# Mutating a helical minibinder against a ribonuclease P protein

Target, the ribonuclease P protein component from Zavarzinella: MPRFRPYEHLRRAADFQAVYDRRRSAANGILVVYARENGMAYSRVGLSVSKKFGSAVRRNRIRRLLREAYRLSKEELPTGYDFVLVPRPRDDYALGDIRESLGKLVKQAVKKIEKDAQEPKPAEEPT

Starting binder, 65 residues: SQEEELKALEKFVDAIEDEKEMKKLVKYLQKKLDYAQANGMDETYVNDLTDIYGEAKRKLLEMDE

Predicted structure:
Amino acid sequence: MPRFRPYEHLRRAADFQAVYDRRRSAANGILVVYARENGMAYSRVGLSVSKKFGSAVRRNRIRRLLREAYRLSKEELPTGYDFVLVPRPRDDYALGDIRESLGKLVKQAVKKIEKDAQEPKPAEEPT
Amino acid sequence: SQEEELKALEKFVDAIEDEKEMKKLVKYLQKKLDYAQANGMDETYVNDLTDIYGEAKRKLLEMDE
């Protein structure tokens, strides 16, 4: 069984900030995935669950489902990225639907990042 | 209490519509989350701070579009 080790968890505010500031994401009706290249041999995952999702019990349940979906999918996903997963508020959700969305959205976000590497940015920008 | 503090921070995130004020709140939340983690504070509190920080940061990104 694939493992989701403690060092694979994104936790520090600076690391979340770096992911958000990279401004590369993909979304559907279930989930938003933000991504940033991290320069490591493995990927890390952080979670952010809106209070609008519901009670503490519901938010903890979606956190567990997101961690499980990632754990089961990680061998099929790109490595060397930091991801932030933001679930959209819903009345119901199933592990399979979350896992399918995760796989698609991670690949979409990473593809955008890989295109940046192929299209070098201008050396300077005016202020 | 921590619960009262978190509720107040959530209300600030919802109410602030000025970019400069939101930047200040995001910066405050970053420091608060870093402090909480460095000091091994309660995991539920850390998770809630992470969520509030995330909401504020995402709202700030929308303002900067």
């Amino acid at each position: 069984m694939p493992r989701f080790r403690p060092y694979e968890h994104l936790r520090r505010a600076a690391d979340f900030q770096a992911v958000y500031d990279r401004r590369r994401s993909a979304a559907n009706g279930i989930l938003v995935v933000y991504a940033r290249e991290n320069g490591m041999a493995y990927s890390r995952v952080g979670l952010s669950v809106s209070k609008k999702f519901g009670s503490a019990v519901r938010r903890n349940r979606i956190r567990r489902l997101l961690r499980e979906a990632y754990r089961l999918s990680k061998e099929e996903l790109p490595t060397g990225y930091d991801f932030v997963l933001v679930p959209r508020p819903r009345d119901d959700y199933a592990l399979g639907d979350i896992r399918e969305s995760l796989g698609k959205l991670v690949k979409q976000a990473v593809k955008k990042i890989e295109k940046d590497a192929q299209e070098p940015k201008p050396a300077e920008e005016p202020t | 209490s921590q619960e009262e503090e978190l509720k107040a921070l959530e209300k600030f995130v919802d109410a602030i519509e000025d970019e400069k004020e939101m930047k200040k709140l995001v910066k405050y939340l970053q420091k608060k989350l870093d402090y909480a983690q460095a000091n091994g504070m309660d995991e539920t509190y850390v998770n809630d701070l992470t969520d509030i920080y995330g909401e504020a940061k995402r709202k700030l990104l929308e303002m900067d579009e």

The site spanned a target helix bearing A13, F16, Q17, Y20 and D21, a strand and loop at S48 to S50, and a basic patch of K51, R59 and R63. The binder's third helix made most of the contacts, while its second lay against the target's A13. Every structure and binding outcome here was computed, and none was measured. Each mutant was made from the running best and compared with it.

## The third helix and the target's Y20, R63 and S50

R58I ranked far lower than the starting design. The binder's R58 had hydrogen-bonded to the target's Y20 and S48 while packing against Y20, Y34 and V86. With isoleucine, the model found no reliable binding arrangement. A short, branched hydrocarbon has neither arginine's reach nor its hydrogen-bond donors, and this spot probably called for both.

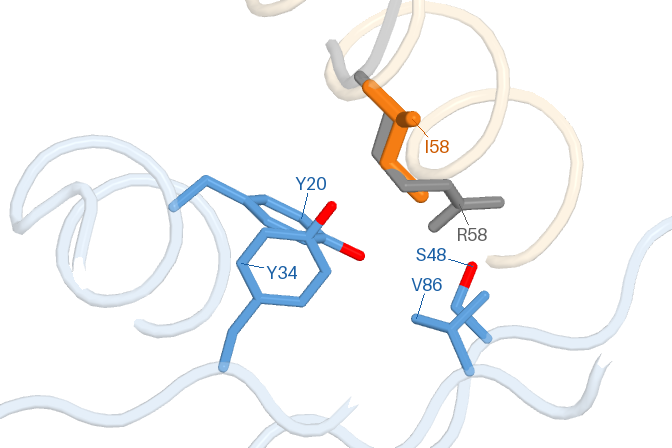
R58I near the target's Y20, Y34, S48 and V86, with the old side chain gray, the new one orange and target residues blue. Only one of the repeated predictions is pictured each time, with dashes for its possible hydrogen bonds; the discussion ignores those that don't recur across predictions.

N47D left the rank about unchanged. The binder's asparagine only grazed the target's R63, as did the aspartate. A negative charge near arginine might seem useful, but no salt bridge formed.

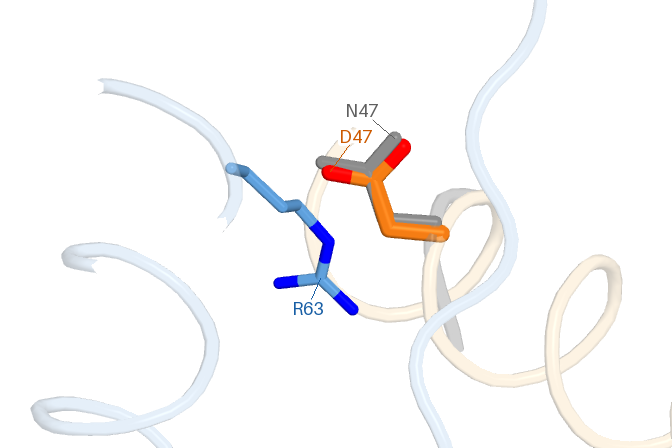
N47D beside the target's R63.

Y53N was far less likely to bind, by the model. The binder's tyrosine had rested against the target's Q17 and Y20, and the mutant could not be placed on the target with confidence. Asparagine is small and polar, and presumably could not cover the surface that the ring had.

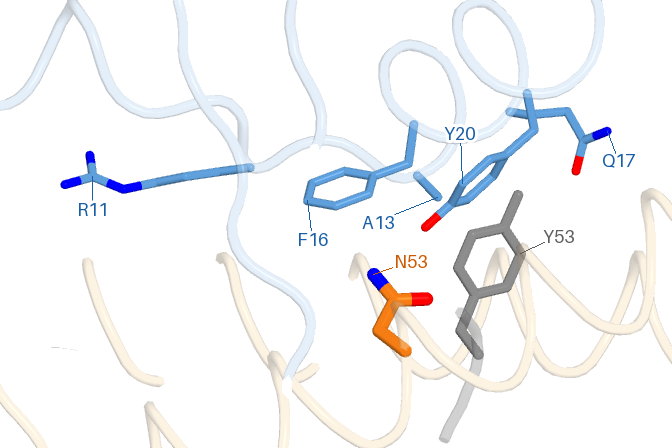
Y53N with the target's A13, F16, Q17 and Y20.

E10T+E55D outperformed the starting design in silico and became the running best. On the binder's first helix, T10 still packed against the target's K51 but lacked the glutamate's salt bridge. On the third, E55 had hardly reached the target's S50, whereas D55 packed against it and hydrogen-bonded to both S50 and the backbone of K51. The shorter acid may have fitted this loop better, though neither mutation was tested alone.

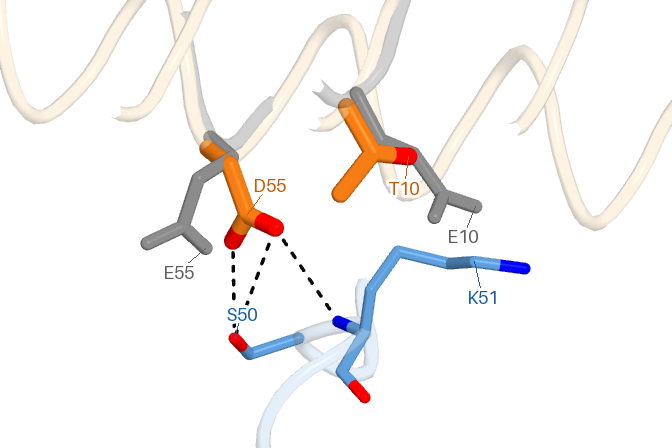
E55D and E10T with the target's S50 and K51.

## Along the target's A13 to D21 helix

Q30F ranked far higher and was carried forward. Glutamine, on the binder's second helix, had touched the target's A13 and hydrogen-bonded to Q17. Phenylalanine gave up that bond and lay across A13, A14 and Q17, while the binder's Q37 gained a hydrogen bond to the A13 backbone. Alanines leave a low, nonpolar surface on a helix, and covering it with a flat ring was probably worth more than an exposed polar contact.

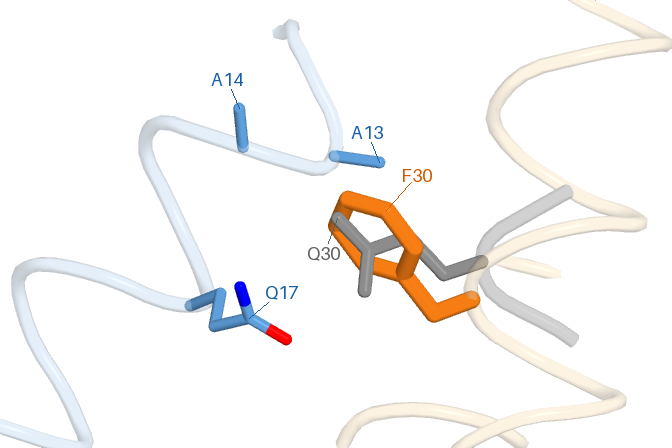
Q30F against the target's A13, A14 and Q17.

Y53F+K57H was inferior by the score. The binder's Y53 had packed on the target's Y20 in the running best, but F53 lay against F16 and Q17 instead. H57 kept the lysine's contact with Y20 and added Q17, but replaced the salt bridge to the target's D21 with a hydrogen bond. Either the shifted ring or the weaker charge pairing could have been responsible.

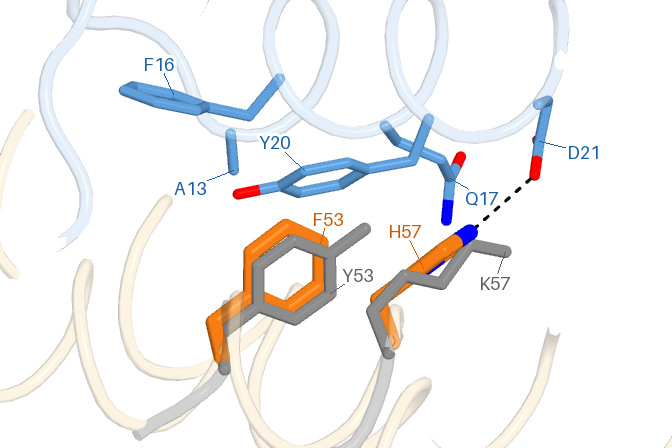
K57H and Y53F with the target's F16, Q17, Y20 and D21.

## The binder's position 51 and sites around it

L33K+D51K underperformed by a wide margin in silico, and no dependable complex emerged. The binder's L33 had packed on the target's A13. Its D51 had packed on the target's V49, hydrogen-bonded to that residue's backbone and formed a salt bridge with R63. One lysine put a charge on a nonpolar contact and the other put a like charge near arginine, so both were plausible causes.

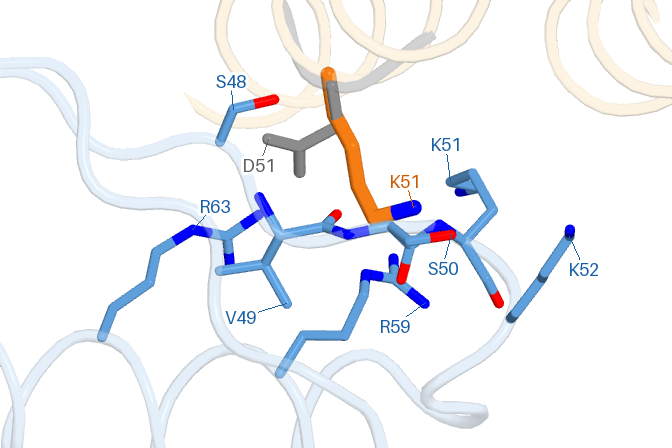
D51K, laid onto the earlier design's pose, with the target's V49, K51, R59 and R63.

D51M+L61Q also ranked far lower, again without a trustworthy placement. Methionine could supply neither the binder's salt bridge to the target's R63 nor a comparable hydrogen bond to the V49 backbone. Glutamine made position 61 polar where leucine had leaned on the target's Y20. The two effects could not be separated.

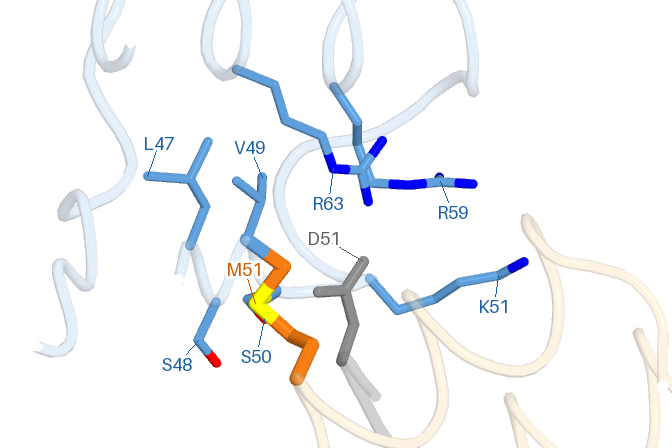
D51M with the target's S48, V49, R59 and R63.

## The second helix and the target's A13 and F16

K23R was about as likely to bind as the running best, by the model. Neither lysine nor arginine at this binder position held a lasting contact with the target, and the charge stayed the same.

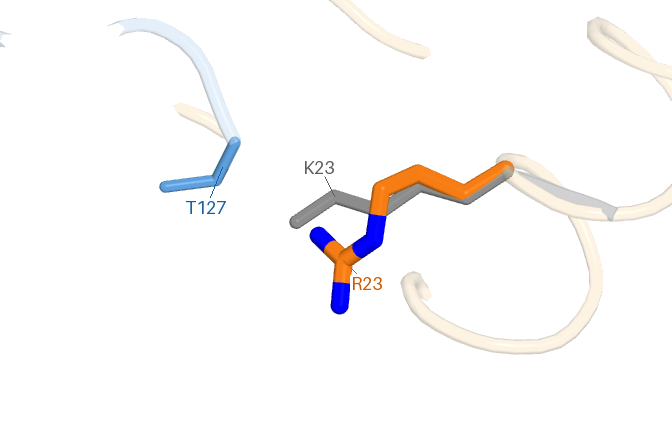
K23R with the target's T127.

Y28H+L33F was superior by the score and became the running best. The binder's position 28 made no consistent target contact before or after. At 33, leucine had touched only the target's A13, while phenylalanine reached F16 too. Nearby, the binder's D34 settled against A13, and its Q37 traded hydrogen bonds to the R11 and A13 backbones for packing on R11. The broader nonpolar contact at 33 was the likelier cause, though Y28H may have contributed indirectly.

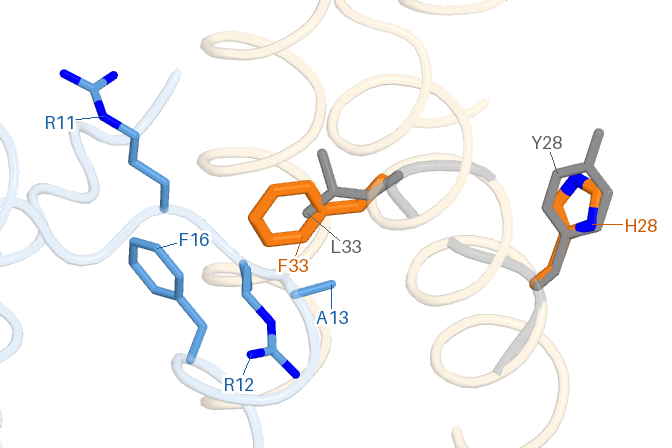
L33F and Y28H, with the target's R11, R12, A13 and F16.

T50I made no real difference to the rank and was not kept. Both side chains packed on the target's F16, and the binder's D51 lost its contact with the target's S48. A more hydrophobic residue here brought no evident benefit.

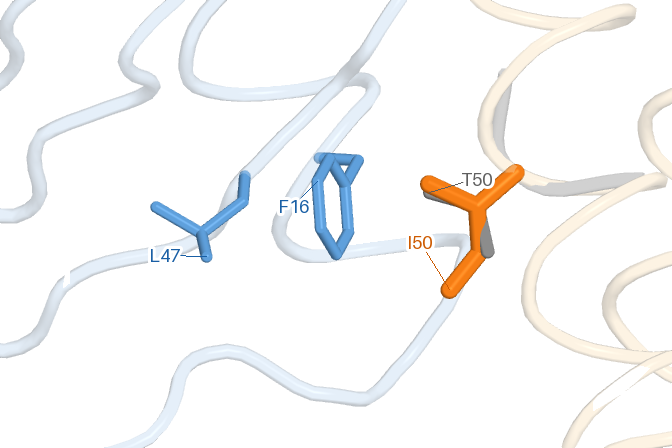
T50I beside the target's F16 and L47.

F33G+E65D was much less likely to bind, by the model. Glycine lost the ring's packing on the target's A13 and F16. The binder's D34, N47 and D51 also lost packing on the target's A13, R63 and S48, respectively. At the binder's last position, either acid merely brushed the target's R23. The loss therefore probably came from glycine, which leaves a gap and tends to destabilize helices.

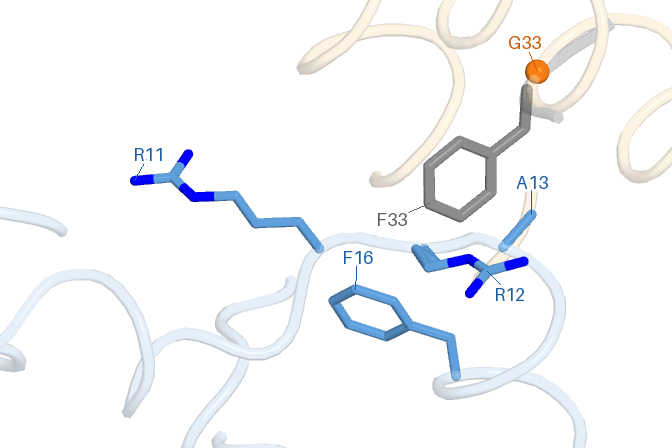
F33G with the target's R11, R12, A13 and F16.

F30H+K57S was far inferior by the score. Histidine kept the binder's contact with the target's A13 but not with A14 or Q17. Serine still touched the target's Y20 but lost the salt bridge to D21, and the binder's Y53 came off Y20, among other packing losses. New hydrogen bonds from the binder's D34, Q37 and Y53 to the target backbone at A13 or R11 evidently did not compensate. Both mutations removed contacts, so neither could be singled out.

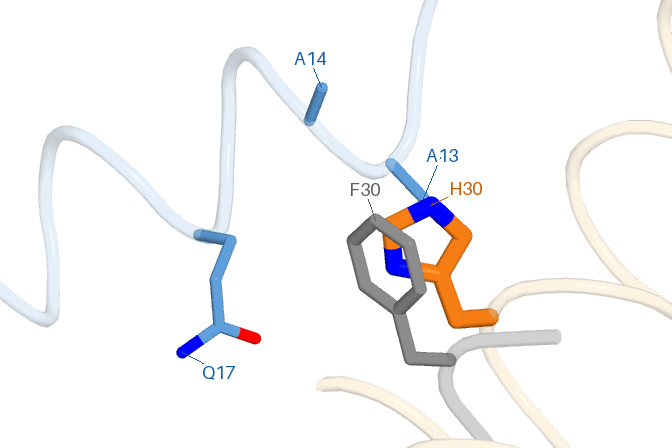
F30H against the target's A13, A14 and Q17.

## Around the target's S48 to S50 and basic patch

N47D+D51V ranked lower. The binder's N47 had by now been packing on the target's R63, and D47 lost that contact. V51 packed on the target's S48, V49 and S50, but lacked aspartate's hydrogen bond to the V49 backbone and its salt bridge with R63. Wider nonpolar contact apparently did not replace those polar interactions.

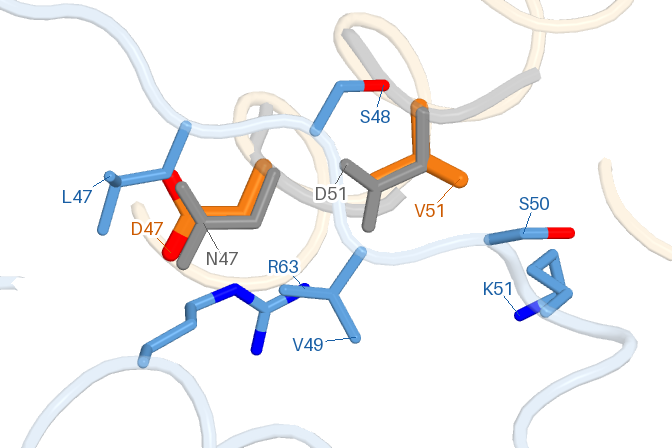
D51V and N47D with the target's S48, V49, S50 and R63.

N47D alone performed on a par with the running best in silico and was not kept. Aspartate packed on the target's R63 as asparagine had, and the binder's D55 regained a hydrogen bond to the target's K51 backbone, which had lapsed in the running best. This result pointed to D51V as the main cost in the previous mutant.

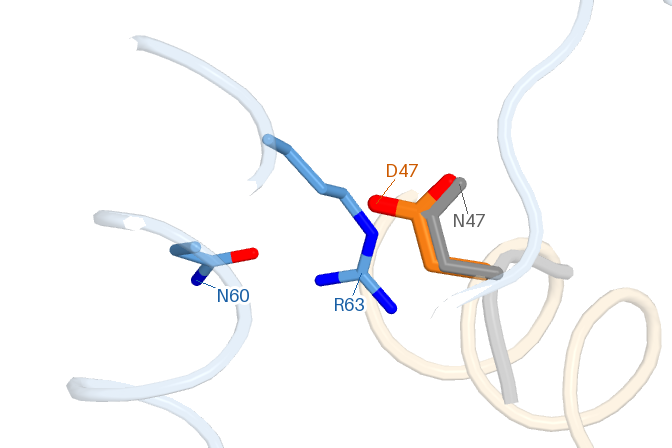
N47D with the target's N60 and R63.

F33H+D48E underperformed in silico. The binder's E48 kept the aspartate's salt bridges to the target's K51 and R59. H33 touched the target's A13 but no longer F16, and the binder's D34 slipped off A13. The smaller, more polar ring was thus the likelier cause, although it was not isolated.

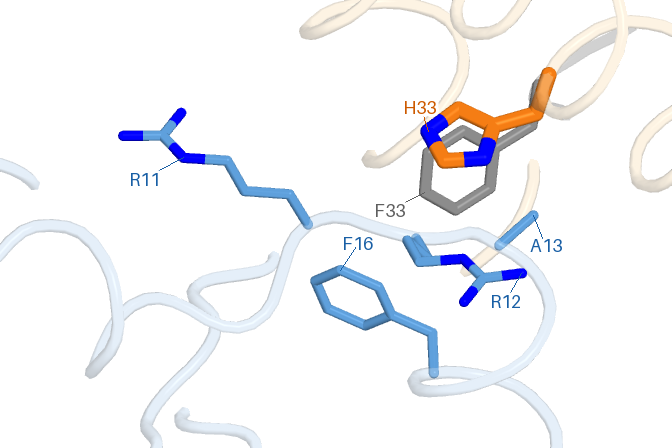
F33H with the target's R11, R12, A13 and F16.

D51Y+L61F ranked far lower. The binder's F61 packed on the target's Y20 and R23, as leucine had. Y51 lay against the target's S48, V49 and S50 but lost the backbone hydrogen bond and the R63 salt bridge. Although the binder's D48 picked up a salt bridge to R63, its D55 let go of S50 and its R58 lost the hydrogen bond to S48. The bulky tyrosine may have disturbed this whole polar network.

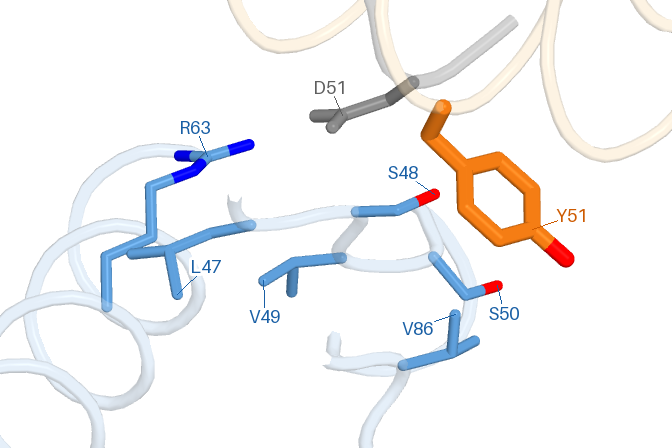
D51Y with the target's S48, V49, S50, R63 and V86.

## The whole interface

The best design overall carried E10T+Y28H+Q30F+L33F+E55D. It ranked far higher than the start, and its interface was predicted with confidence.

Final binder: SQEEELKALTKFVDAIEDEKEMKKLVKHLFKKFDYAQANGMDETYVNDLTDIYGDAKRKLLEMDE

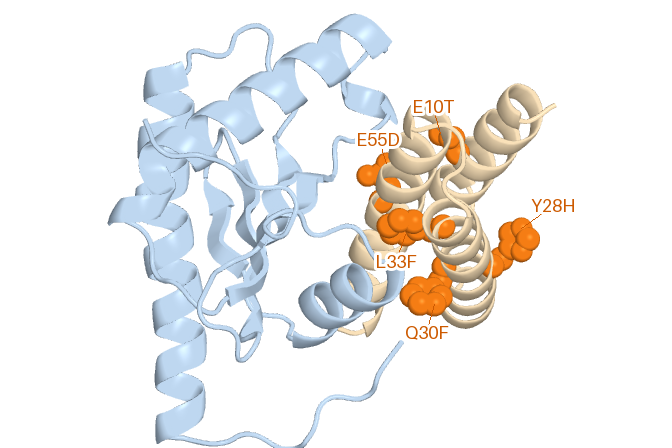
The final complex, with the target pale blue, the binder pale orange and side chains that differ from the start as orange spheres.

The predictions favored large, nonpolar rings at binder positions 30 and 33, covering the target's A13, A14, F16 and Q17. Phenylalanine at 30 gave the clearest gain from a single mutation. Mutants with histidine at either position, or lysine or glycine at 33, ranked lower, though each carried a second mutation.

Around the target's Y20, the predictions favored long or aromatic side chains on the binder: R58 for packing and hydrogen bonds, Y53 for its ring, and probably K57 for its salt bridge to the target's D21. Isoleucine at 58 and asparagine at 53 were each very costly alone. Leucine remained at 61, where alternatives were tried only alongside mutations of D51.

At the target's S48 to S50 and basic patch, the predictions favored well-placed acids. The binder's D51 joined the V49 backbone to R63, D55 bonded to S50, and D48 paired with the target's K51 and R59. Every mutant that replaced D51 ranked lower, which argued against a basic, nonpolar or bulky residue there. Added charge at 47 or hydrophobicity at 50 gained nothing. By the model, this target wanted aromatic cover over its alanine patch, long side chains around Y20, and short acids placed to bond with the S48 to S50 stretch and the basic residues beside it.